A tryptophan on a strand of the bacterial CRISPR-associated protein Csx3 is the landmark of the site considered here. Alanines, a valine and a threonine lie near it, with charged residues in the surrounding loops. Csx3 is the target, and the binder is a nanobody, a single antibody domain whose binding loops are called CDR1, CDR2 and CDR3.

The target sequence is: MITFNATTADTYTLIHFEIEGGVCSPGDLENLQPPKVDSSKGVVLSGRGPVWLYGCLLHHYHPAAWAATRDDRHGRDGRPAAVVVMSHAKAVKSGQVILMDKDNLEKE

The starting nanobody is: EVQLVESGGGLVQAGGSLRLSCAASGSTIEGTFMRWYRQAPGKQRELVASIGYLGTTKYVDSVKGRFTISRDNAENTLYLQMNSLKPEDTAVYYCWDYILVEGNLRYWGQGTQVTVSS

Folding the sequences together gives this model.
Amino acid sequence: MITFNATTADTYTLIHFEIEGGVCSPGDLENLQPPKVDSSKGVVLSGRGPVWLYGCLLHHYHPAAWAATRDDRHGRDGRPAAVVVMSHAKAVKSGQVILMDKDNLEKE
Amino acid sequence: EVQLVESGGGLVQAGGSLRLSCAASGSTIEGTFMRWYRQAPGKQRELVASIGYLGTTKYVDSVKGRFTISRDNAENTLYLQMNSLKPEDTAVYYCWDYILVEGNLRYWGQGTQVTVSS
């Protein structure tokens, strides 16, 4: 079973997925229910899982202003990083590395 | 260095209008995620309005229909048009910009006072 946790930051939503038991199959996509997000913000995807699950989630979140995938290899200063893989926004470029911000002061 | 400078605050009668400006220098604001916040005496700073990466605007319920956030890319300036002002809108208003570069920096203006008298 694939579960999701959504955490709202100032300008993006962090979508973290977990695969119960560490194993999933392509058939699990049939009933996938990723959380709704504020499309005026970006989306950062996080979780250990197969490439095809990331492909599915990126397609699902295509309406967001931009989408990135977490990549701890680019982290620094104690902050994880994400790589922007898709963007509709002028100020945000595909291939841009961002540091994930743990100070979330969003109060909507 | 990025600087945000608010202006346009002042004293106004209830029912009146003001337009706040936030002039940005040291960075282009086009396509950035920006907000107006306000802080009344003795209260926490609260979100008022936001304009997202693609220009989508959002408002807190208490100002919907009365306030309009907008961005003039040519003047590199963020605006807040405030109509039908109420005494409860009295606060210091702050401009906020989130610049998504390495380090992900938040910038605050110094604030402009808005006072709405009955």
């Amino acid at each position: 079973m694939i579960t999701f946790n959504a955490t709202t930051a100032d300008t993006y939503t962090l979508i973290h997925f977990e695969i119960e038991g560490g194993v999933c199959s392509p058939g699990d996509l049939e009933n996938l229910q990723p959380p709704k997000v504020d499309s005026s913000k970006g989306v950062v995807l996080s979780g250990r899982g197969p490439v095809w699950l990331y492909g599915c989630l990126l397609h699902h979140y295509h309406p967001a202003a931009w989408a990135a995938t977490r990549d701890d290899r680019h982290g620094r200063d104690g902050r994880p990083a994400a790589v922007v893989v898709m963007s509709h926004a002028k100020a945000v470029k595909s291939g841009q590395v961002i540091l994930m911000d743990k100070d979330n002061l969003e109060k909507e | 260095e990025v600087q945000l400078v608010e202006s346009g605050g002042g004293l106004v009668q209830a029912g009146g209008s003001l337009r706040l400006s936030c002039a940005a220098s040291g960075s282009t604001i086009e396509g950035t995620f920006m907000r107006w916040y306000r802080q009344a005496p003795g209260k926490q700073r609260e979100l008022v309005a936001s304009i997202g990466y693609l220009g989508t605007t959002k408002y807190v319920d208490s100002v919907k229909g009365r306030f309009t956030i907008s961005r003039d890319n040519a003047e590199n300036t963020l605006y807040l048009q405030m109509n039908s002002l109420k005494p409860e809108d009295t606060a210091v208003y702050y401009c906020w910009d989130y610049i998504l570069v390495e380090g992900n920096l938040r910038y605050w203006g110094q604030g402009t006072q808005v006072t709405v008298s009955s």

All the structures and binding effects described here are computed, and none has been measured. Residues are numbered sequentially along each chain, without an antibody numbering scheme.

At the start, the binder's Tyr53 and Leu100 rest against that tryptophan, Trp66, while its Phe33, Trp96 and Tyr98 gather around the target's Thr11. Salt bridges link the binder's Glu30, Arg35, Lys58 and Arg106 to opposite charges on the target. Each design makes one change to the baseline, meaning the best design so far.

The first design changes leucine 100 to isoleucine, in CDR3. In predicted binding, the variant is essentially unchanged. Leucine lies against the target's Trp66, Val92 and Ile98, whereas isoleucine, which branches closer to the backbone, keeps Val92 and Ile98 but loses Trp66. That particular contact seems dispensable. With nothing gained, the starting nanobody remains the baseline.

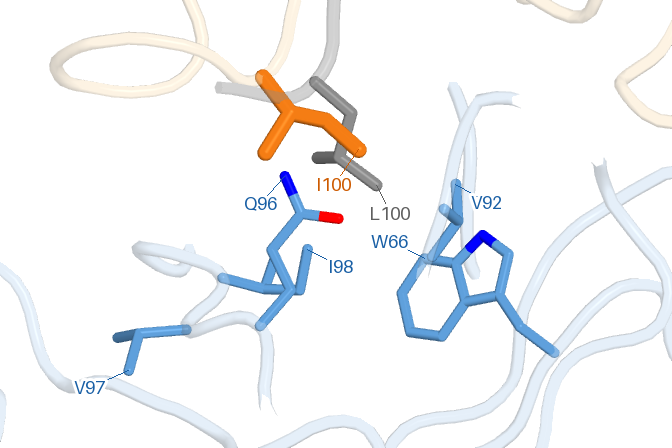
Leucine 100 to isoleucine, with the old side chain in gray, the new one in orange, and target residues including Trp66, Val92 and Ile98 in blue. Throughout, dashed lines are the polar contacts of just the one model drawn; only those that persist from model to model count as bonds in the text.

Changing threonine 32 to proline, in CDR1, is expected to weaken binding greatly. Threonine only grazes the target's Ala91, and the variant cannot be placed reliably on the target, so contacts do not explain the loss. Proline restricts the backbone and removes its amide hydrogen, which may distort the loop. Threonine stays.

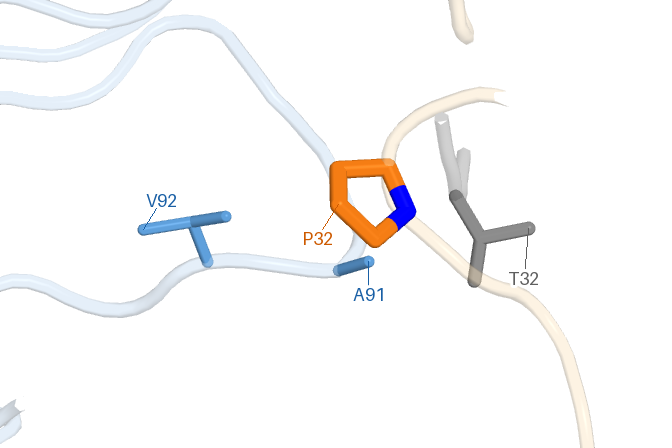
Threonine 32 to proline, with the variant laid onto the earlier design's pose beside target Ala91 and Val92.

Relative to the baseline, changing the neighboring glycine 31 to proline makes the nanobody a far poorer predicted binder. Glycine also just brushes the target's Ala91, and again no dependable bound arrangement emerges. Exchanging the most flexible residue for the most constrained plausibly denies CDR1 a shape it needs, so a residue with little contact can still matter. Glycine is kept.

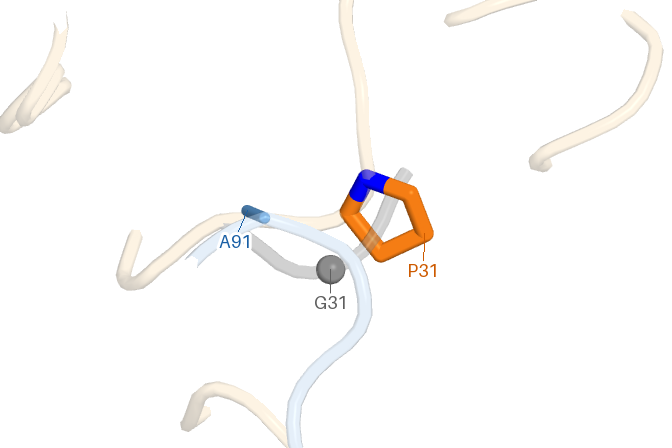
Glycine 31 to proline, near target Ala91.

In CDR2, the variant carrying tyrosine 53 to phenylalanine is about unchanged in modelled binding. Tyrosine hydrogen-bonds to the target's Thr11 and nestles against Thr11, Ala65, Trp66, Ala89 and Val92. Phenylalanine lacks the hydroxyl and loses the hydrogen bond, but keeps all that packing and also meets the target's Lys41. The ring appears to matter more than the hydroxyl. The baseline keeps tyrosine.

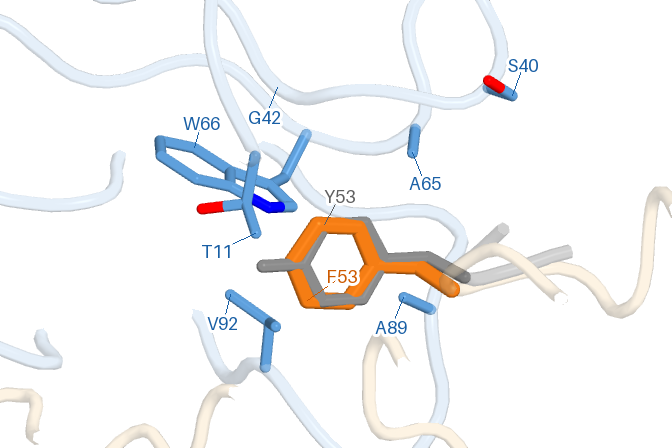
Tyrosine 53 to phenylalanine, among target Thr11, Ala65, Trp66, Ala89 and Val92.

Changing arginine 35 to lysine, in CDR1, is expected to leave binding much as it is. Arginine lies against the target's Asp10, forms a salt bridge with it and hydrogen-bonds to its backbone, but sits near the similarly positive Lys41. Lysine retains only the salt bridge, while elsewhere the binder's Arg106 comes close to the target's Arg79, another pairing of like charges. Keeping a positive charge beside Asp10 may be enough. The change is not adopted.

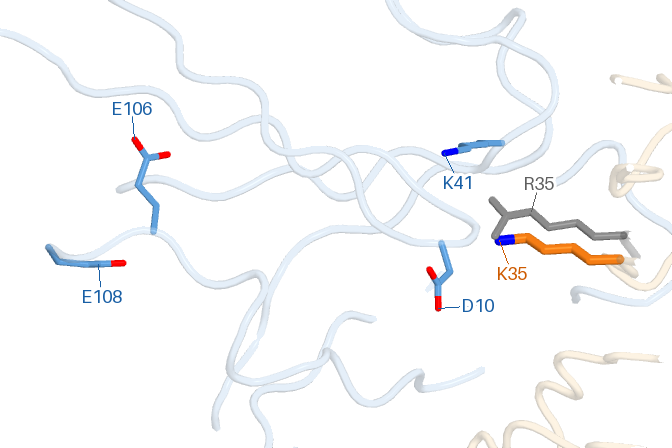
Arginine 35 to lysine, with target residues including Asp10 and Lys41.

Against the baseline, changing valine 101 to isoleucine in CDR3 gives an equivalent predicted binder. Both side chains merely skim the target's Gln96, so the added carbon apparently finds no surface to bury itself against. Valine remains.

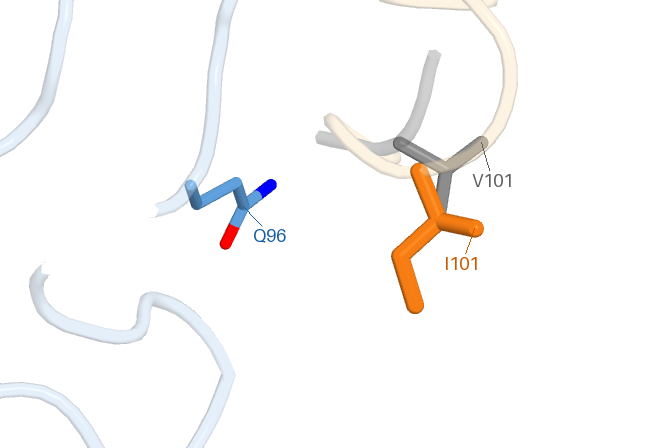
Valine 101 to isoleucine, beside target Gln96.

With leucine 54 changed to aspartate in CDR2, computed binding is severely impaired. Leucine covers the target's Ala65, His88 and Ala89, whereas the aspartate variant has no trustworthy placement. A likely reason is that burying a carboxylate strips away its water, and this largely nonpolar patch offers little in return. The baseline stands.

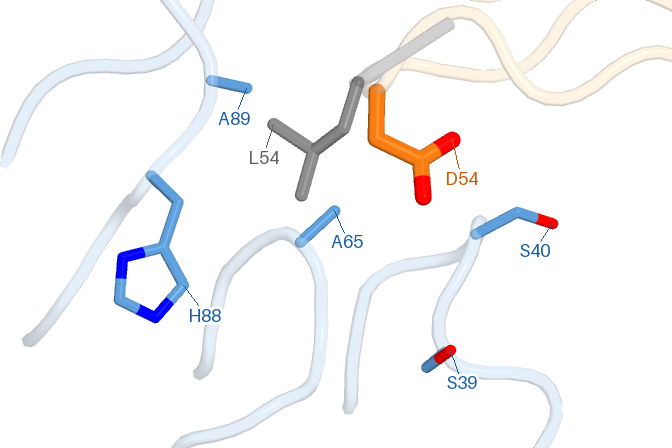
Leucine 54 to aspartate, with target Ser40, Ala65, His88 and Ala89.

Changing tyrosine 53 to leucine is expected to weaken binding sharply. The tyrosine ring spans the target surface around Thr11, Trp66 and Val92, but with leucine the complex is too uncertain for contacts to be read. Since phenylalanine is tolerated here, the missing hydroxyl is an unlikely cause. This CDR2 position seems to need a broad, flat ring, which leucine cannot supply despite being hydrophobic. The design is set aside.

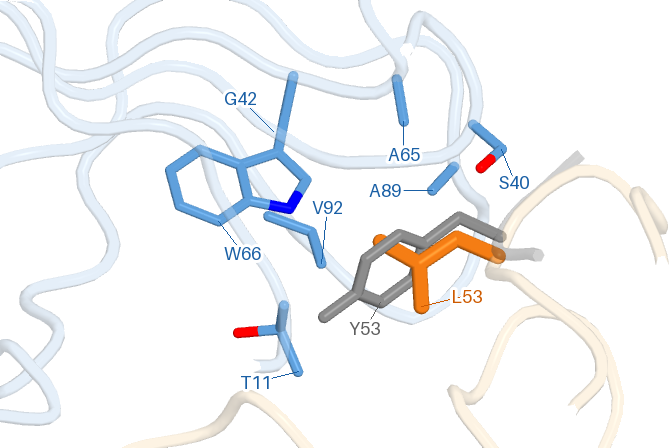
Tyrosine 53 to leucine, among target Thr11, Ala65, Trp66 and Val92.

Compared with the baseline, changing valine 101 to histidine makes a roughly equal binder in the prediction. Histidine, like valine and isoleucine, has only glancing contact with the target's Gln96. When a polar ring and branched hydrocarbons fare alike, the side chain probably contributes little to the interface. Valine again stays.

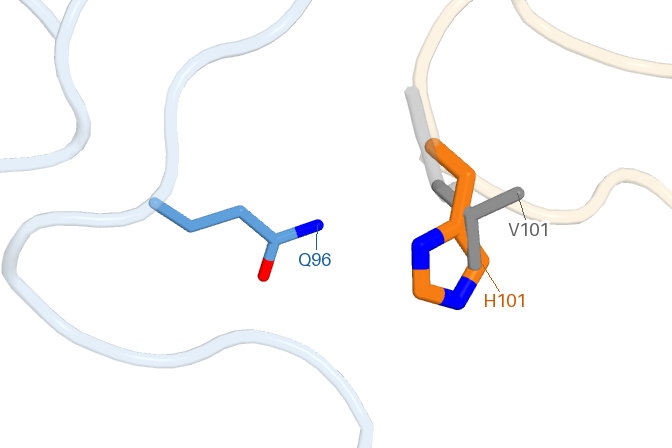
Valine 101 to histidine, beside target Gln96.

For the CDR3 design that changes glycine 103 to glutamine, predicted binding is about the same. Both residues hydrogen-bond to the target's Arg79 through their backbone, an interaction that needs no particular side chain. Glutamine adds no contact of its own and is not carried forward.

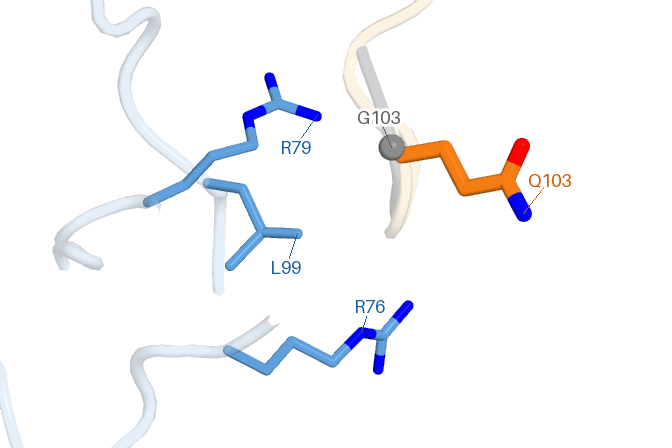
Glycine 103 to glutamine, with target Arg76, Arg79 and Leu99.

Changing leucine 105 to tyrosine, also in CDR3, is expected to improve binding. Neither residue touches the target consistently in this comparison, so direct contacts do not account for the gain. The larger aromatic side chain might help settle the loop, though that is conjecture. This design becomes the baseline, and Tyr105 is carried forward.

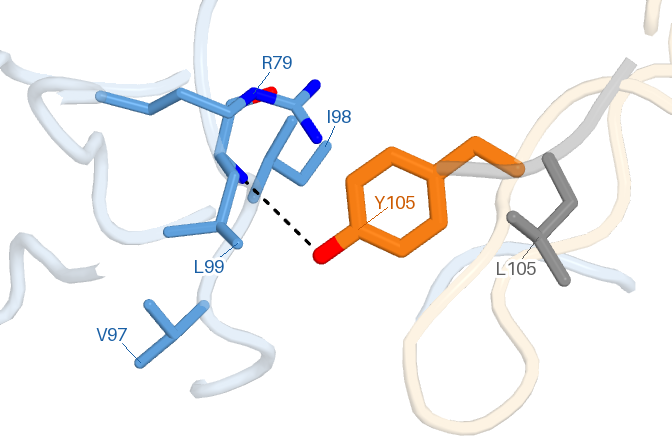
Leucine 105 to tyrosine, with target Arg79, Val97, Ile98 and Leu99.

Relative to this new baseline, changing arginine 106 to tyrosine in CDR3 makes the nanobody a poorer predicted binder. Arginine forms salt bridges with the target's Asp10 and Asp101, although it lies near the positive Arg79. Tyrosine gives these up and simply leans on the target's Asn104. Attraction to the aspartates seems to outweigh any repulsion from Arg79, and arginine is retained.

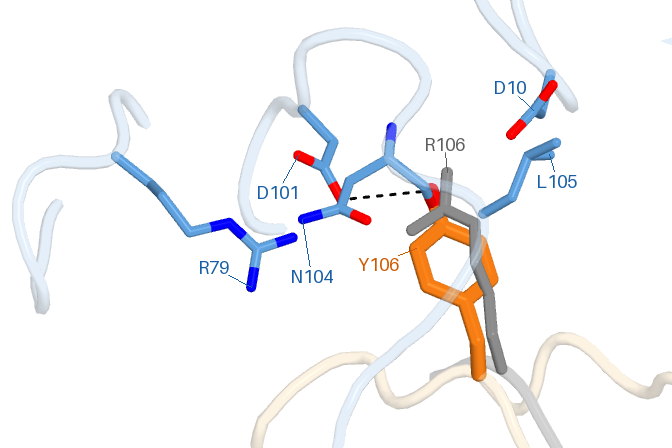
Arginine 106 to tyrosine, with target Asp10, Arg79, Asp101 and Asn104.

Back in CDR2, the variant with leucine 54 changed to asparagine is impaired in modelled binding. Leucine's fit against the target's Ala65, His88 and Ala89 gives way to a complex with no reliable arrangement. Asparagine is neutral, so charge alone is unlikely to explain the earlier aspartate result. Both outcomes suggest that this patch prefers a nonpolar partner, and leucine stays.

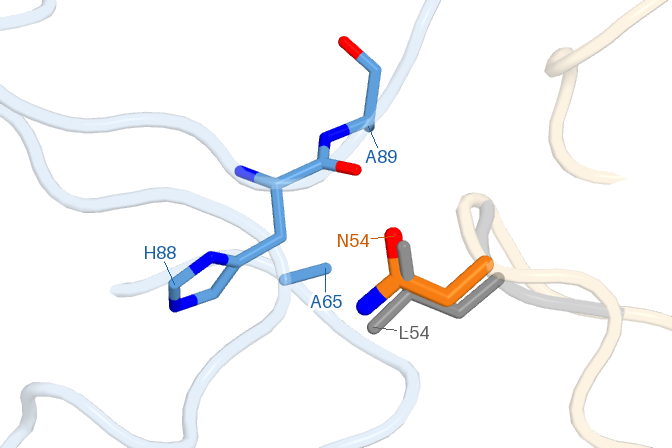
Leucine 54 to asparagine, beside target Ala65, His88 and Ala89.

Changing leucine 100 to tyrosine is expected to weaken binding. In the current baseline, this CDR3 leucine rests only on the target's Ile98. Tyrosine keeps that contact, hydrogen-bonds to Thr11 and, through its backbone, bonds to Gln96, so the contacts alone do not explain the decline. Perhaps fitting the longer ring or drawing its hydroxyl out of water costs more than the bonds repay, a burden isoleucine would not carry. The baseline keeps leucine.

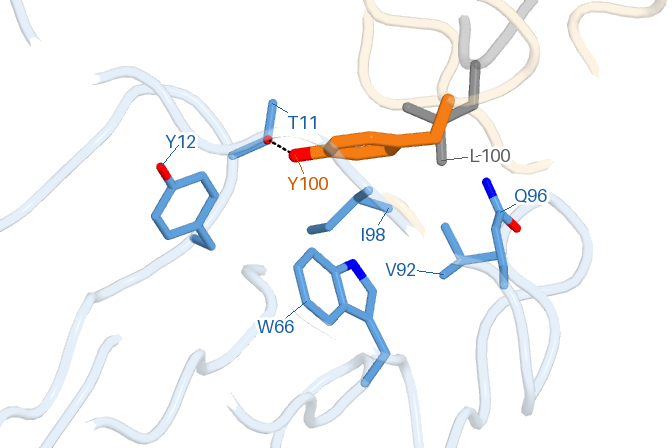
Leucine 100 to tyrosine, among target Thr11, Trp66, Gln96 and Ile98.

Set against the baseline, changing tyrosine 53 to tryptophan makes the nanobody a far better predicted binder. Tryptophan preserves the packing against the target's Thr11, Lys41, Ala65, Trp66 and Val92, and trades Ala89 for Ala91. Its hydrogen bond to Thr11 goes to that residue's backbone, and its own backbone now bonds to the backbone of the target's Ser40. Elsewhere, the binder's Glu30 stops pressing against Lys90 but keeps their salt bridge.

The larger ring system plausibly fills this part of the site more completely, while its NH supplies a hydrogen bond donor. That reading fits the series, with leucine faring badly, phenylalanine matching tyrosine and tryptophan leading. Trp53 joins Tyr105 in the baseline.

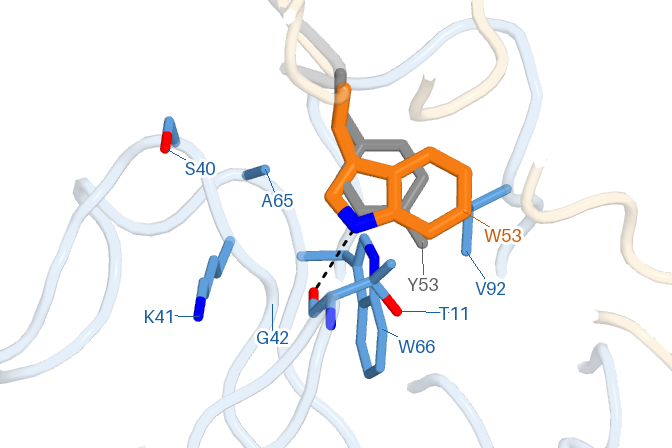
Tyrosine 53 to tryptophan, among target Thr11, Ser40, Lys41, Ala65, Trp66 and Val92.

With arginine 35 changed to glycine in CDR1, computed binding is heavily impaired. Glycine loses arginine's hold on the target's Asp10, and the nanobody shifts on the surface. Its Phe33 leaves the target's Lys41, and its Trp53 loses both the Ser40 backbone bond and the contact with Ala91. New contacts from the binder's Lys58 to Ser40 and from its Asn104 to Ile98 do not compensate. Given that lysine is tolerated at position 35, a positive side chain reaching Asp10 probably helps align the whole interface. Arginine stays.

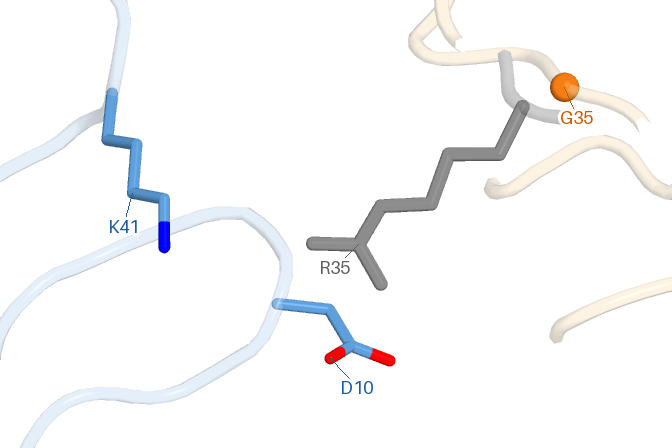
Arginine 35 to glycine, beside target Asp10 and Lys41.

The best design overall combines leucine 105 to tyrosine with tyrosine 53 to tryptophan. It is predicted to bind far better than the starting nanobody, and its interface is modelled with confidence.

Its sequence is: EVQLVESGGGLVQAGGSLRLSCAASGSTIEGTFMRWYRQAPGKQRELVASIGWLGTTKYVDSVKGRFTISRDNAENTLYLQMNSLKPEDTAVYYCWDYILVEGNYRYWGQGTQVTVSS

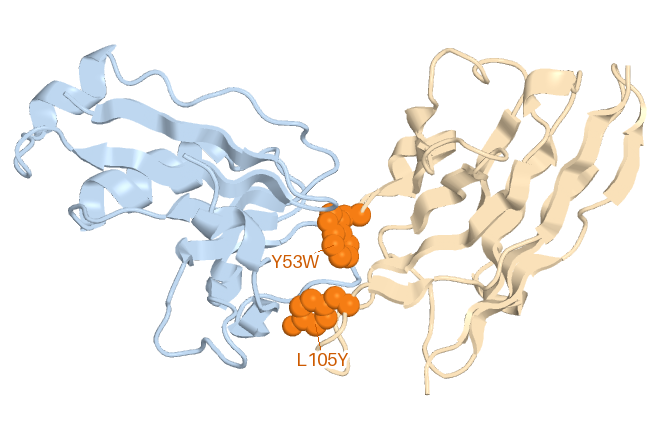
The whole final complex, with the target in pale blue, the binder in pale orange and the side chains that differ from the start as orange spheres.

For this face of Csx3, the predictions favor a large aromatic residue at binder position 53, with tryptophan the best of those tried, against the target's Thr11, Trp66 and Val92. They favor nonpolar leucine at 54 over the Ala65, His88 and Ala89 patch, and leucine or isoleucine at 100 against Ile98. Tyrosine is preferred to leucine at 105. In the final complex it lies against the target's Leu99 and hydrogen-bonds to its backbone, although those contacts are not steady when it first appears.

The predictions also favor positive side chains facing the target's aspartates: arginine or lysine at 35 for Asp10, and arginine at 106 for Asp10 and Asp101. The binder's Phe33, Trp96 and Tyr98 around Thr11, and its Glu30 and Lys58 salt bridges, complete the interface but remain untested, while positions 101 and 103 accept the changes tried without benefit. The choices predicted to cost binding, and so best avoided, are proline at 31 or 32, leucine in place of the ring at 53, a small polar or acidic residue at 54, tyrosine at 100, and loss of the positive side chain at 35 or 106.